# Designing an antibody against a viral histone-like protein

The target is a viral histone-like protein from Paracoccaceae.

Target sequence: MGKTQTFSKSDLVAAVSAKTDTAKTNVLNILDATLSAIRAQADAGTTVAIAGFGRFEVKTKPARTGRNPRTGETVQIPESRKLTFRPSKSKP

Starting antibody Fv: VH: EVQLVESGGGLVQPGGSLRLSCAASGFTFSDYVMHWVRQAPGKGLEWVAYIYPEVDITDYADSVKGRFTISADTSKNTAYLQMNSLRAEDTAVYYCSRDIYPFISSYVFAYWGQGTLVTVSS VL: DIQMTQSPSSLSASVGDRVTITCRASQAIFFELAWYQQKPGKAPKLLIYAIKVLQSGVPSRFSGSGSGTDFTLTISSLQPEDFATYYCQSYSRSITFGQGTKVEIK

Folding the sequences together gives this model.
């Protein structure tokens, strides 16, 4: 063990499964439902705040026209949505 | 651009087997949950199975558990559905679909292939 | 499982009309509701998820609304390319699709 210093989603699911005595597939389902809810609410423009932990928001860049820097061609840049997280401060 | 291309459909007798393929391109394959969703002639859509290639986790609809096996080959950007013990009610167009979010099984089917027809009849 | 019932089963409308399609769930859905468009011989295309969030690239004439058990897809000004069958989908406790609503031009 110890080949990586990243605690993966698979490691997290296994750890929660062991702690709660709950099958890994059930833990994954709950975790993914939670993450999906956070992303859906944030995509809809609603900040998801977990007191003491932090806040999730989606930043939206509207569709726009750009240029390929190598060719000079006009390109269409589609709308993009970026999920961001801001941890709670250690003091108010 | 995201592209998904199914293949492997055909006519098969009850109790037979088929293997469907879904060749993917235009995105990082291992980042996304891949689904199979089917549509019987004149009927609604039914989720069948998913694979989460990064963590090698799968799940199945009750109607196909024990008979179907989903798998993936990330080196070929391809998902597979091995269908065994086929029944008449498995007759459908089978679509592969990519989940909307990377790294999450949300069951929002953002991108679809063209589908491949499986017909199970005597 | 949650059953999804769409109404109407079909409708005819002219280009430019406002079209409303309703989806009713047998149990309440908090946000896990999507809409798909399917043209003959083609795969479904995601239009809306989380009740009201437009998928990227979907025209703004499409909108979703609703809460509880009652949800609506609205096309504010019907275009010729909107001629299709529309499906709602729950992705809450069960993965269930409505039976579809066929929109015909005139």
């Amino acid at each position: 063990m110890g080949k990586t210093q990243t605690f993966s989603k698979s490691d997290l699911v296994a750890a929660v499964s062991a702690k709660t005595d709950t099958a890994k597939t059930n833990v994954l389902n709950i975790l993914d439902a939670t993450l999906s809810a956070i992303r859906a609410q944030a995509d809809a423009g609603t900040t998801v705040a977990i007191a003491g932990f932090g806040r999730f928001e989606v930043k939206t860049k509207p569709a726009r026209t750009g240029r390929n820097p190598r060719t000079g061609e006009t390109v269409q840049i589609p709308e993009s949505r970026k999920l961001t997280f801001r941890p709670s401060k250690s003091k108010p | 651009e995201v592209q998904l291309v199914e293949s492997g459909g055909g006519l098969v007798q009850p109790g037979g087997s088929l293997r469907l393929s879904c060749a993917a391109s235009g995105f990082t394959f291992s980042d996304y949950v891949m689904h199979w969703v089917r549509q019987a002639p004149g009927k609604g859509l039914e989720w069948v199975a998913y694979i989460y290639p990064e963590v090698d986790i799968t799940d199945y609809a009750d109607s196909v558990k024990g008979r179907f096996t989903i798998s993936a080959d990330t080196s070929k950007n391809t998902a597979y559905l091995q269908m065994n013990s086929l029944r008449a009610e498995d007759t459908a167009v089978y679509y592969c679909s990519r989940d909307i979010y990377p790294f999450i099984s949300s069951y929002v089917f953002a991108y679809w292939g063209q589908g491949t027809l499986v017909t199970v009849s005597s | 499982d949650i059953q999804m019932t769409q109404s109407p089963s079909s409708l005819s409308a002219s280009v430019g009309d406002r079209v409303t399609i309703t989806c009713r769930a047998s149990q309440a859905i908090f946000f896990e509701l999507a809409w798909y468009q399917q043209k003959p011989g083609k795969a479904p295309k995601l239009l809306i998820y989380a009740i009201k969030v437009l998928q990227s690239g979907v025209p703004s004439r499409f909108s979703g609304s609703g809460s509880g058990t009652d949800f609506t897809l609205t096309i504010s000004s019907l275009q010729p390319e909107d001629f299709a069958t529309y499906y709602c989908q729950s992705y809450s406790r069960s993965i269930t699709f409505g039976q579809g609503t066929k929109v015909e031009i005139k």

All structures and binding effects here are model predictions, and experiments might show something different.

## Around the target's Asp32 and Ser36

What happens with glutamine in place of H:Ser105, alanine in place of L:Phe30 and tryptophan in place of L:Tyr49? (H: and L: mark the heavy and light chains, each numbered sequentially; unprefixed residues are the target's.) H:Ser105 hydrogen-bonds to Asp32, L:Tyr49 bonds to Asp43 and Arg81, and L:Phe30 has no lasting contact.

Predicted affinity falls against the starting design, our reference until a variant beats it. The complex cannot be placed reliably, so the contacts offer no explanation.

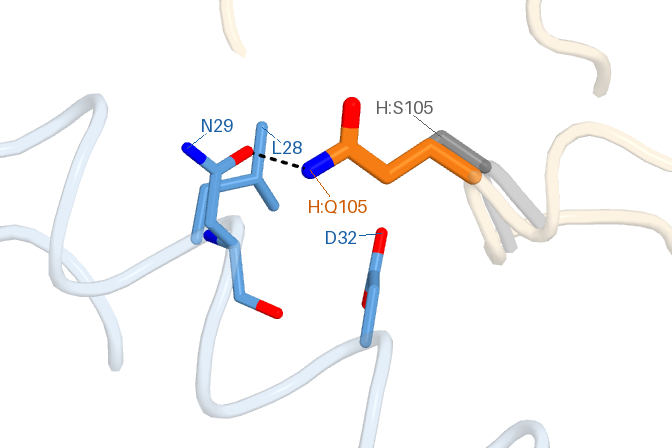
Glutamine in place of H:Ser105 near Leu28, Asn29 and Asp32, with the old side chain gray, the new one orange and the target blue. Each close-up shows one of several predicted models, with close polar atoms joined by dashes; a bond that most other predictions lack is treated as absent in the text.

How about histidine in place of H:Tyr50, proline in place of H:Ile104, tyrosine in place of L:Phe30 and tryptophan in place of L:Phe31? H:Tyr50 grazes Leu28 and Asn29, H:Ile104 lies against Asp32 and Leu35, and L:Phe31 covers Ala37 and Ala40.

Computed binding goes down, again without a trustworthy structure. Proline might strain the CDR-H3 loop, but no single mutation can be blamed.

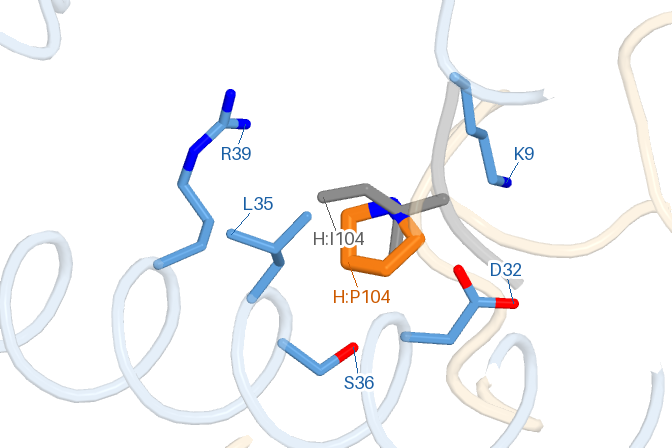
Proline in place of H:Ile104, with Asp32, Leu35 and Ser36.

What does glycine do in place of H:Ile57, with asparagine in place of both H:Ser106 and H:Tyr107? The isoleucine rests on Leu28, the serine brushes Ser36, and the tyrosine holds nothing steadily.

Predicted affinity hardly moves, and the reference stays. H:Asn106 hydrogen-bonds to Ser36, which L:Phe31 now also touches, while H:Gly57 gives up Leu28 and H:Ser105 loses its side-chain bond to Asp32. Gains and losses may cancel.

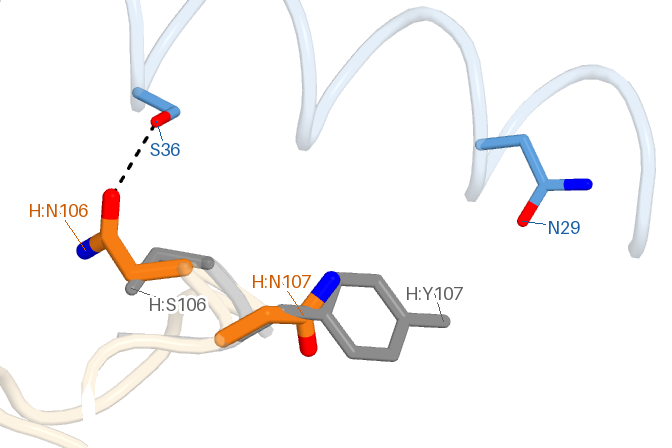
Asparagines in place of H:Ser106 and H:Tyr107, with Asn29 and Ser36.

And arginine alone in place of H:Ser105, which bonds to Asp32 through both side chain and backbone?

Predicted affinity rises, making this the reference. H:Arg105 keeps the backbone bond and reaches Asn29 with a hydrogen bond. H:Tyr52 gains a bond and packing with Asp32, H:Val55 meets Leu28, and H:Ile104 slips off Asp32. A long, positive side chain probably suits this polar, acidic stretch of helix.

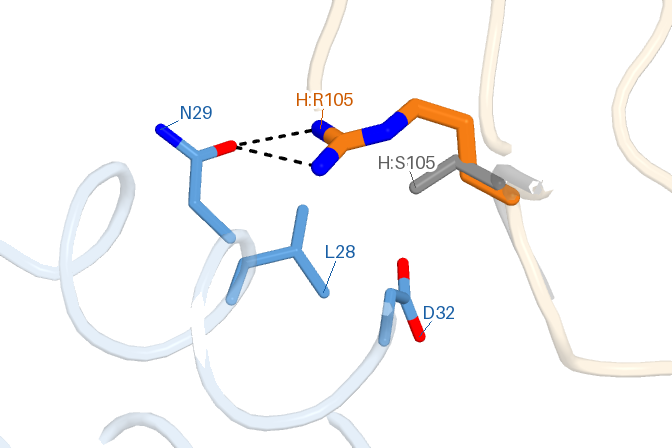
Arginine in place of H:Ser105, with Leu28, Asn29 and Asp32.

## CDR-H2 and the light-chain loops

What follows from aspartate in place of H:Glu54, tyrosine in place of H:Ile57, tryptophan in place of L:Phe31 and proline in place of L:Leu54? H:Glu54 leans on Lys9 and bonds to its backbone, H:Ile57 touches Leu28, L:Phe31 covers Ala37 and Ala40, and the L:Leu54 backbone bonds to Arg81.

Computed binding goes up, and all four carry forward. L:Trp31 spans Ser36, Ala37 and Ala40, while H:Tyr57 and L:Pro54 keep their predecessors' contacts. H:Asp54 lets go of Lys9, H:Tyr52 loses a Lys9 bond and its Asp32 packing, and H:Val55 leaves Leu28. A broad ring may fit well over small helix side chains, though the credit cannot be divided.

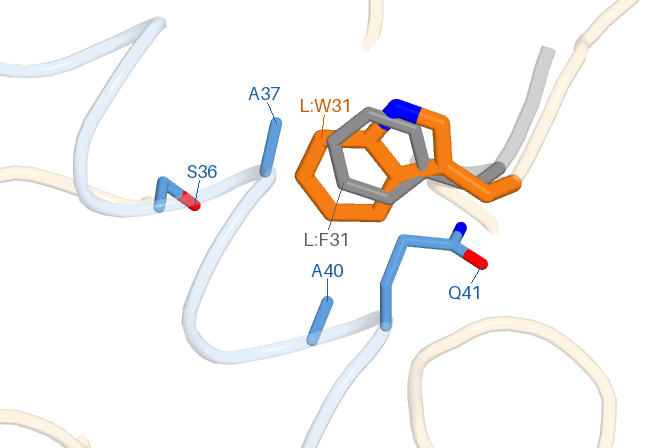
Tryptophan in place of L:Phe31, with Ser36, Ala37 and Ala40.

How does the design fare with leucine in place of H:Tyr101, tyrosine in place of H:Ser106 and glycine in place of L:Pro54? H:Tyr101 lies along Arg39 and hydrogen-bonds to Asp43, H:Ser106 skims Ser36, and L:Pro54 has the backbone bond to Arg81.

Predicted affinity falls. H:Leu101 still touches Arg39 but cannot bond to Asp43, and H:Tyr52 loses its Asp32 bond. L:Gly54 keeps Arg81, and fresh packing appears, including H:Tyr106 on Ser36. The lost hydrogen bonds may outweigh it.

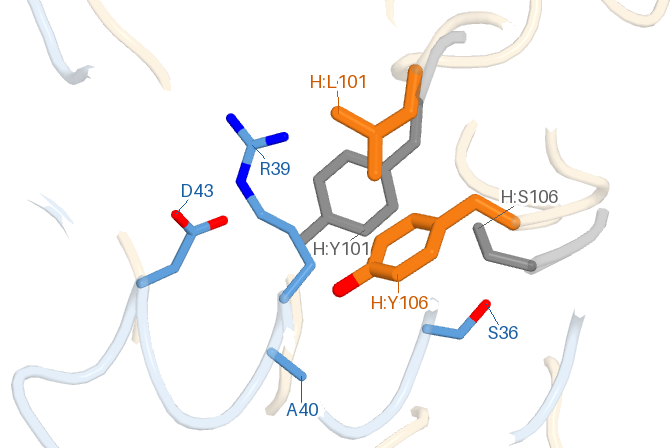
Leucine in place of H:Tyr101 and tyrosine in place of H:Ser106, with Ser36, Arg39 and Asp43.

What about threonine in place of H:Val55, glutamine in place of H:Ser106, phenylalanine in place of L:Trp31 and tyrosine in place of L:Pro54? The heavy-chain residues only graze Ser10 and Ser36 respectively, L:Trp31 covers Ser36, Ala37 and Ala40, and L:Pro54 holds Arg81.

Computed binding goes down sharply, even though H:Gln106 bonds to Ser36 and H:Tyr52 to Lys9. L:Phe31 touches the same residues as tryptophan, and H:Thr55 still grazes Ser10. L:Tyr54 loses the Arg81 bond, a plausible contributor to the drop.

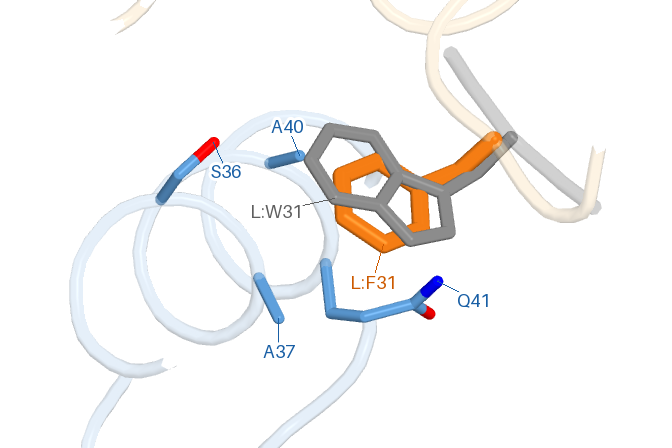
Phenylalanine in place of L:Trp31, with Ser36, Ala37 and Ala40.

What comes of histidine in place of H:Tyr52, methionine in place of H:Phe103 and leucine in place of L:Val53? H:Tyr52 touches Leu28 and bonds to Asp32, the H:Phe103 backbone bonds to Lys9, and L:Val53 sits against Asp43 and Ala44.

Predicted affinity falls. H:His52 switches to bonding with Lys9, and H:Met103 keeps the backbone bond. L:Leu53 adds Ala40, but L:Tyr49 stops packing against Asp43 and L:Pro54 loses Arg81. The bulkier leucine may be displacing its neighbors.

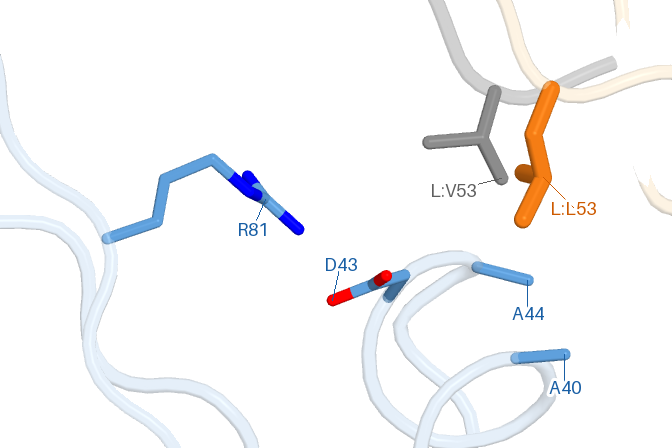
Leucine in place of L:Val53, with Ala40, Asp43, Ala44 and Arg81.

Does lysine in place of L:Arg93, a CDR-L3 residue with no stable target contact, matter?

Computed binding stays level, and the reference stands. Lysine keeps the charge and likewise finds no partner.

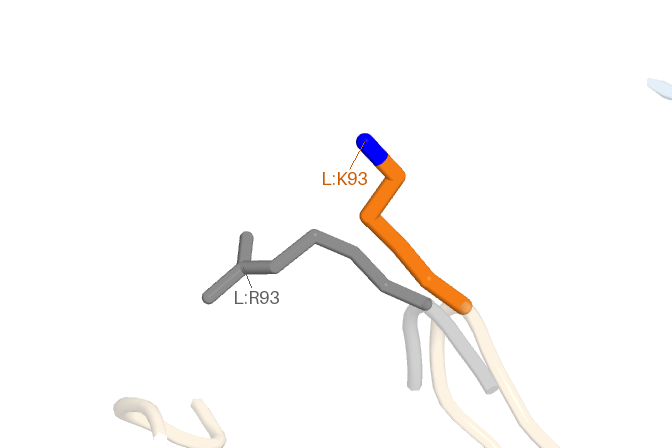
Lysine in place of L:Arg93, with no target residue close enough to draw.

What if that lysine comes with aspartate in place of H:Tyr52 and leucine in place of H:Pro53? Of the outgoing residues, only H:Tyr52 engages the target, at Leu28 and Asp32.

Predicted affinity rises, and all three join the reference. H:Asp52 sits near the like-charged Asp32, normally unfavorable, and neither H:Leu53 nor L:Lys93 makes steady contact. However, H:Val55 now nestles against Lys9 and Leu28. Since the lysine alone is neutral, the heavy-chain pair probably helps, perhaps by letting the loop resettle.

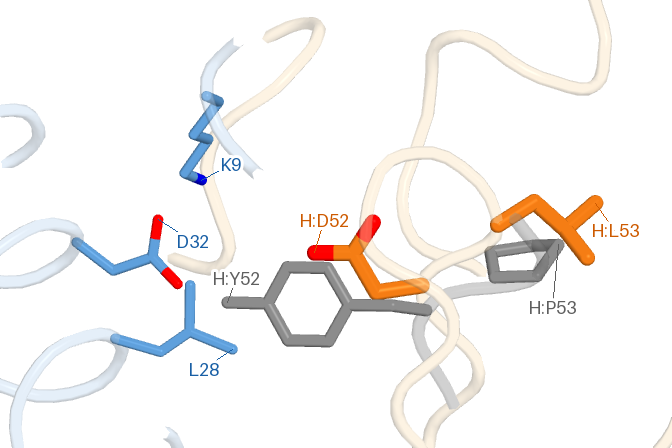
Aspartate in place of H:Tyr52 and leucine in place of H:Pro53, with Lys9, Leu28 and Asp32.

What changes with phenylalanine in place of H:Tyr57, which now rests on Thr25 and Leu28?

Predicted affinity is about the same, so tyrosine stays. H:Phe57 keeps Leu28 and trades Thr25 for Lys24, suggesting that the hydroxyl contributes little.

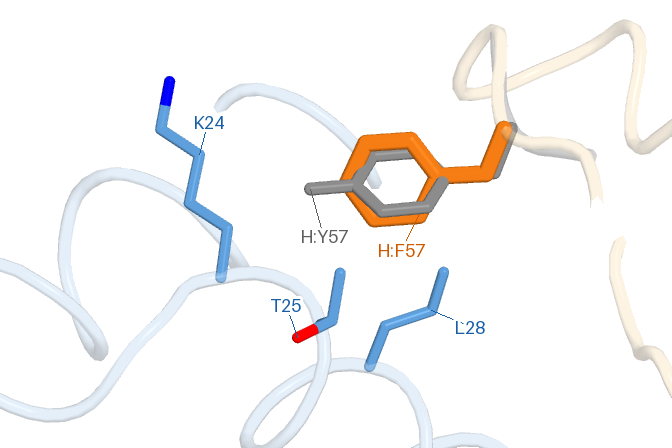
Phenylalanine in place of H:Tyr57, with Lys24, Thr25 and Leu28.

## Around the target's Asp43 and Arg81

How does arginine do in place of L:Tyr49, the framework residue that presses against Asp43 and hydrogen-bonds to both it and Arg81?

Computed binding goes down. L:Arg49 forms a salt bridge with Asp43, but the Arg81 bonds from this position and from L:Pro54 both vanish. Tyrosine's neutral hydroxyl can serve an acid and a base together, whereas a positive charge likely repels Arg81.

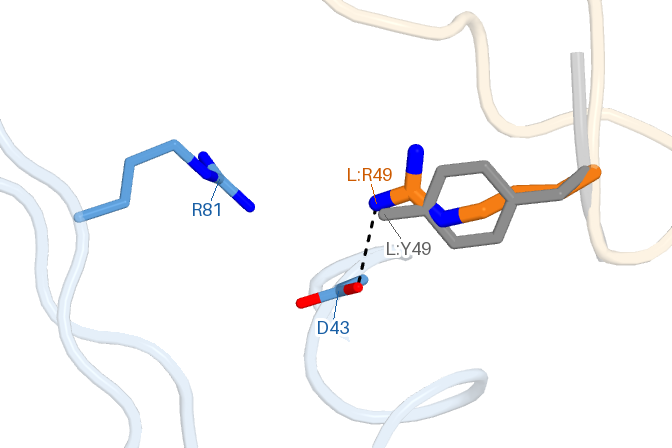
Arginine in place of L:Tyr49, with Asp43 and Arg81.

And tyrosine in place of L:Ser56, which only brushes Glu79 and Arg81?

Predicted affinity holds steady, and the mutation is not kept. L:Tyr56 lies across Glu79, Ser80 and Arg81 and bonds to the Arg81 backbone. These added contacts leave the flat result unexplained.

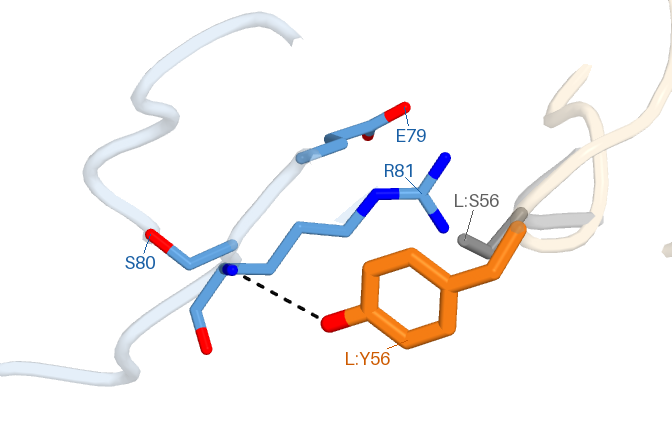
Tyrosine in place of L:Ser56, with Glu79, Ser80 and Arg81.

What results from histidine in place of H:Tyr57, lysine in place of H:Tyr101 and tryptophan in place of L:Tyr49? H:Tyr57 covers Thr25 and Leu28, while the other tyrosines bond to Asp43, with H:Tyr101 also touching Arg39 and L:Tyr49 bonding to Arg81.

Predicted affinity falls steeply. H:Lys101 makes a salt bridge with Asp43 but brings its charge close to Arg39. L:Trp49 packs against Ala40 and Asp43 without hydrogen bonds, L:Pro54 loses Arg81, and H:His57 retains only Leu28. Repulsion and lost bonds probably compound.

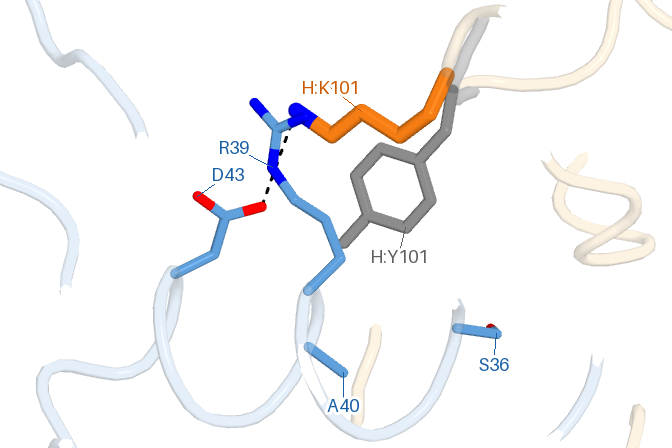
Lysine in place of H:Tyr101, with Arg39, Ala40 and Asp43.

Does leucine in place of L:Gln55, which scarcely reaches Arg81, make a difference?

Computed binding is essentially unchanged, as is the reference. Leucine is just as marginal a contact, so polarity seems to matter little here.

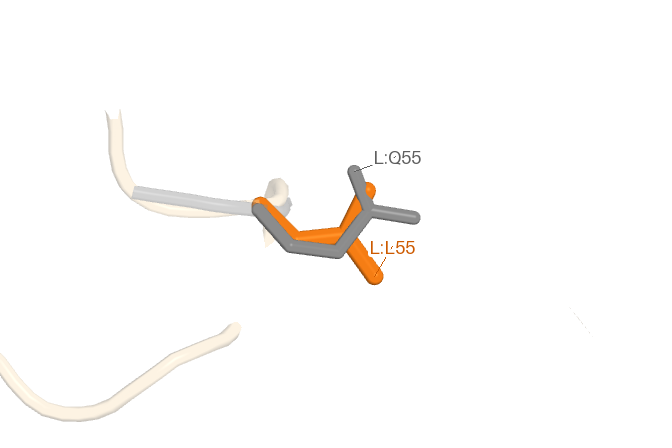
Leucine in place of L:Gln55, with no target residue close enough to draw.

## From the target's Ala40 to Lys9

What happens with threonine in place of H:Phe103, asparagine in place of L:Trp31, tryptophan in place of L:Tyr49 and arginine in place of L:Pro54? H:Phe103 bonds to Lys9, L:Trp31 covers Ser36, Ala37 and Ala40, L:Tyr49 bonds to Asp43 and Arg81, and L:Pro54 also holds Arg81.

Computed binding goes down by a wide margin. L:Asn31 shifts to Ala40, Gln41 and Ala44, L:Trp49 bonds only to Asp43, and L:Arg54 loses contact. H:Thr103 keeps its backbone bond. New polar links, including bonds to Gln41 and a salt bridge from H:Asp52 to Lys9, apparently cannot make up for losing Arg81 and the ring over the helix.

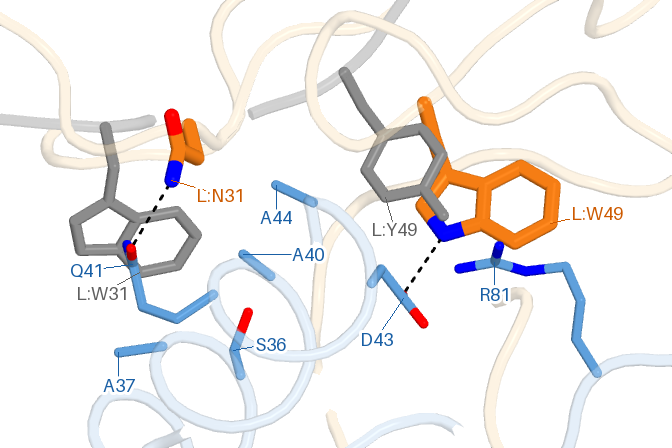
Asparagine in place of L:Trp31 and tryptophan in place of L:Tyr49, with Ala40, Gln41, Asp43 and Arg81.

How about arginine in place of both H:Asp54 and L:Ser56, glycine in place of H:Tyr57 and proline in place of H:Phe103? H:Asp54 grazes Lys9, L:Ser56 skims Glu79 and Arg81, H:Tyr57 covers Thr25 and Leu28, and the H:Phe103 backbone bonds to Lys9.

Predicted affinity falls. H:Pro103 keeps that bond and adds packing, H:Asp52 pairs with Lys9, L:Arg56 meets Glu79, and H:Arg54 just reaches Ser10. H:Gly57 loses contact, which may hurt, although an earlier variant with this glycine holds level. The cause remains uncertain.

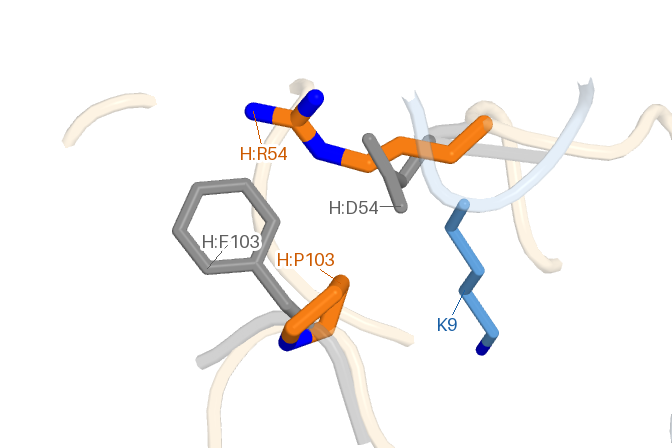
Proline in place of H:Phe103 and arginine in place of H:Asp54, with Lys9.

## The whole interface

The best design carries H:Asp52, H:Leu53, H:Asp54, H:Tyr57, H:Arg105, L:Trp31, L:Pro54 and L:Lys93. Its predicted affinity is far above the starting design's, with moderate confidence in the modelled interface.

Final sequence: VH: EVQLVESGGGLVQPGGSLRLSCAASGFTFSDYVMHWVRQAPGKGLEWVAYIDLDVDYTDYADSVKGRFTISADTSKNTAYLQMNSLRAEDTAVYYCSRDIYPFIRSYVFAYWGQGTLVTVSS VL: DIQMTQSPSSLSASVGDRVTITCRASQAIFWELAWYQQKPGKAPKLLIYAIKVPQSGVPSRFSGSGSGTDFTLTISSLQPEDFATYYCQSYSKSITFGQGTKVEIK

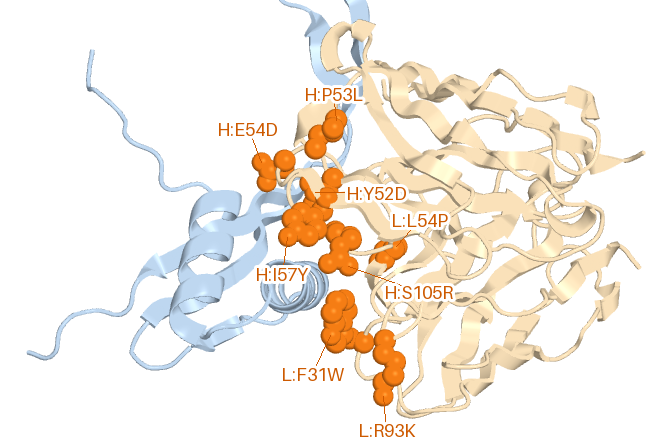
The final complex, with the target pale blue, the binder pale orange and side chains that differ from the start as orange spheres.

The predictions favor a long, positive side chain at H:105, where arginine bonds to Asn29 and, in the final design, forms a salt bridge with Asp32. They also favor neutral tyrosines at L:49 and H:101, which bond to Asp43 while accommodating Arg81 and Arg39. Backbone bonds from L:54 to Arg81 and from H:103 to Lys9 persist with several side chains, though tyrosine and arginine at L:54 lose that hold.

The favored packing is nonpolar or aromatic: tryptophan at L:31 over Ser36, Ala37 and Ala40, tyrosine or phenylalanine at H:57 and valine at H:55 against Leu28, isoleucine at H:104 against Leu35, and valine at L:53 beside Ala44. These preferences are less certain, since most rest on combined mutations.

The predictions discourage positive charges aimed at Asp43, which is flanked by arginines, and changes that release Arg81. They show little to gain from the mutations tried singly at L:55, L:56 and L:93.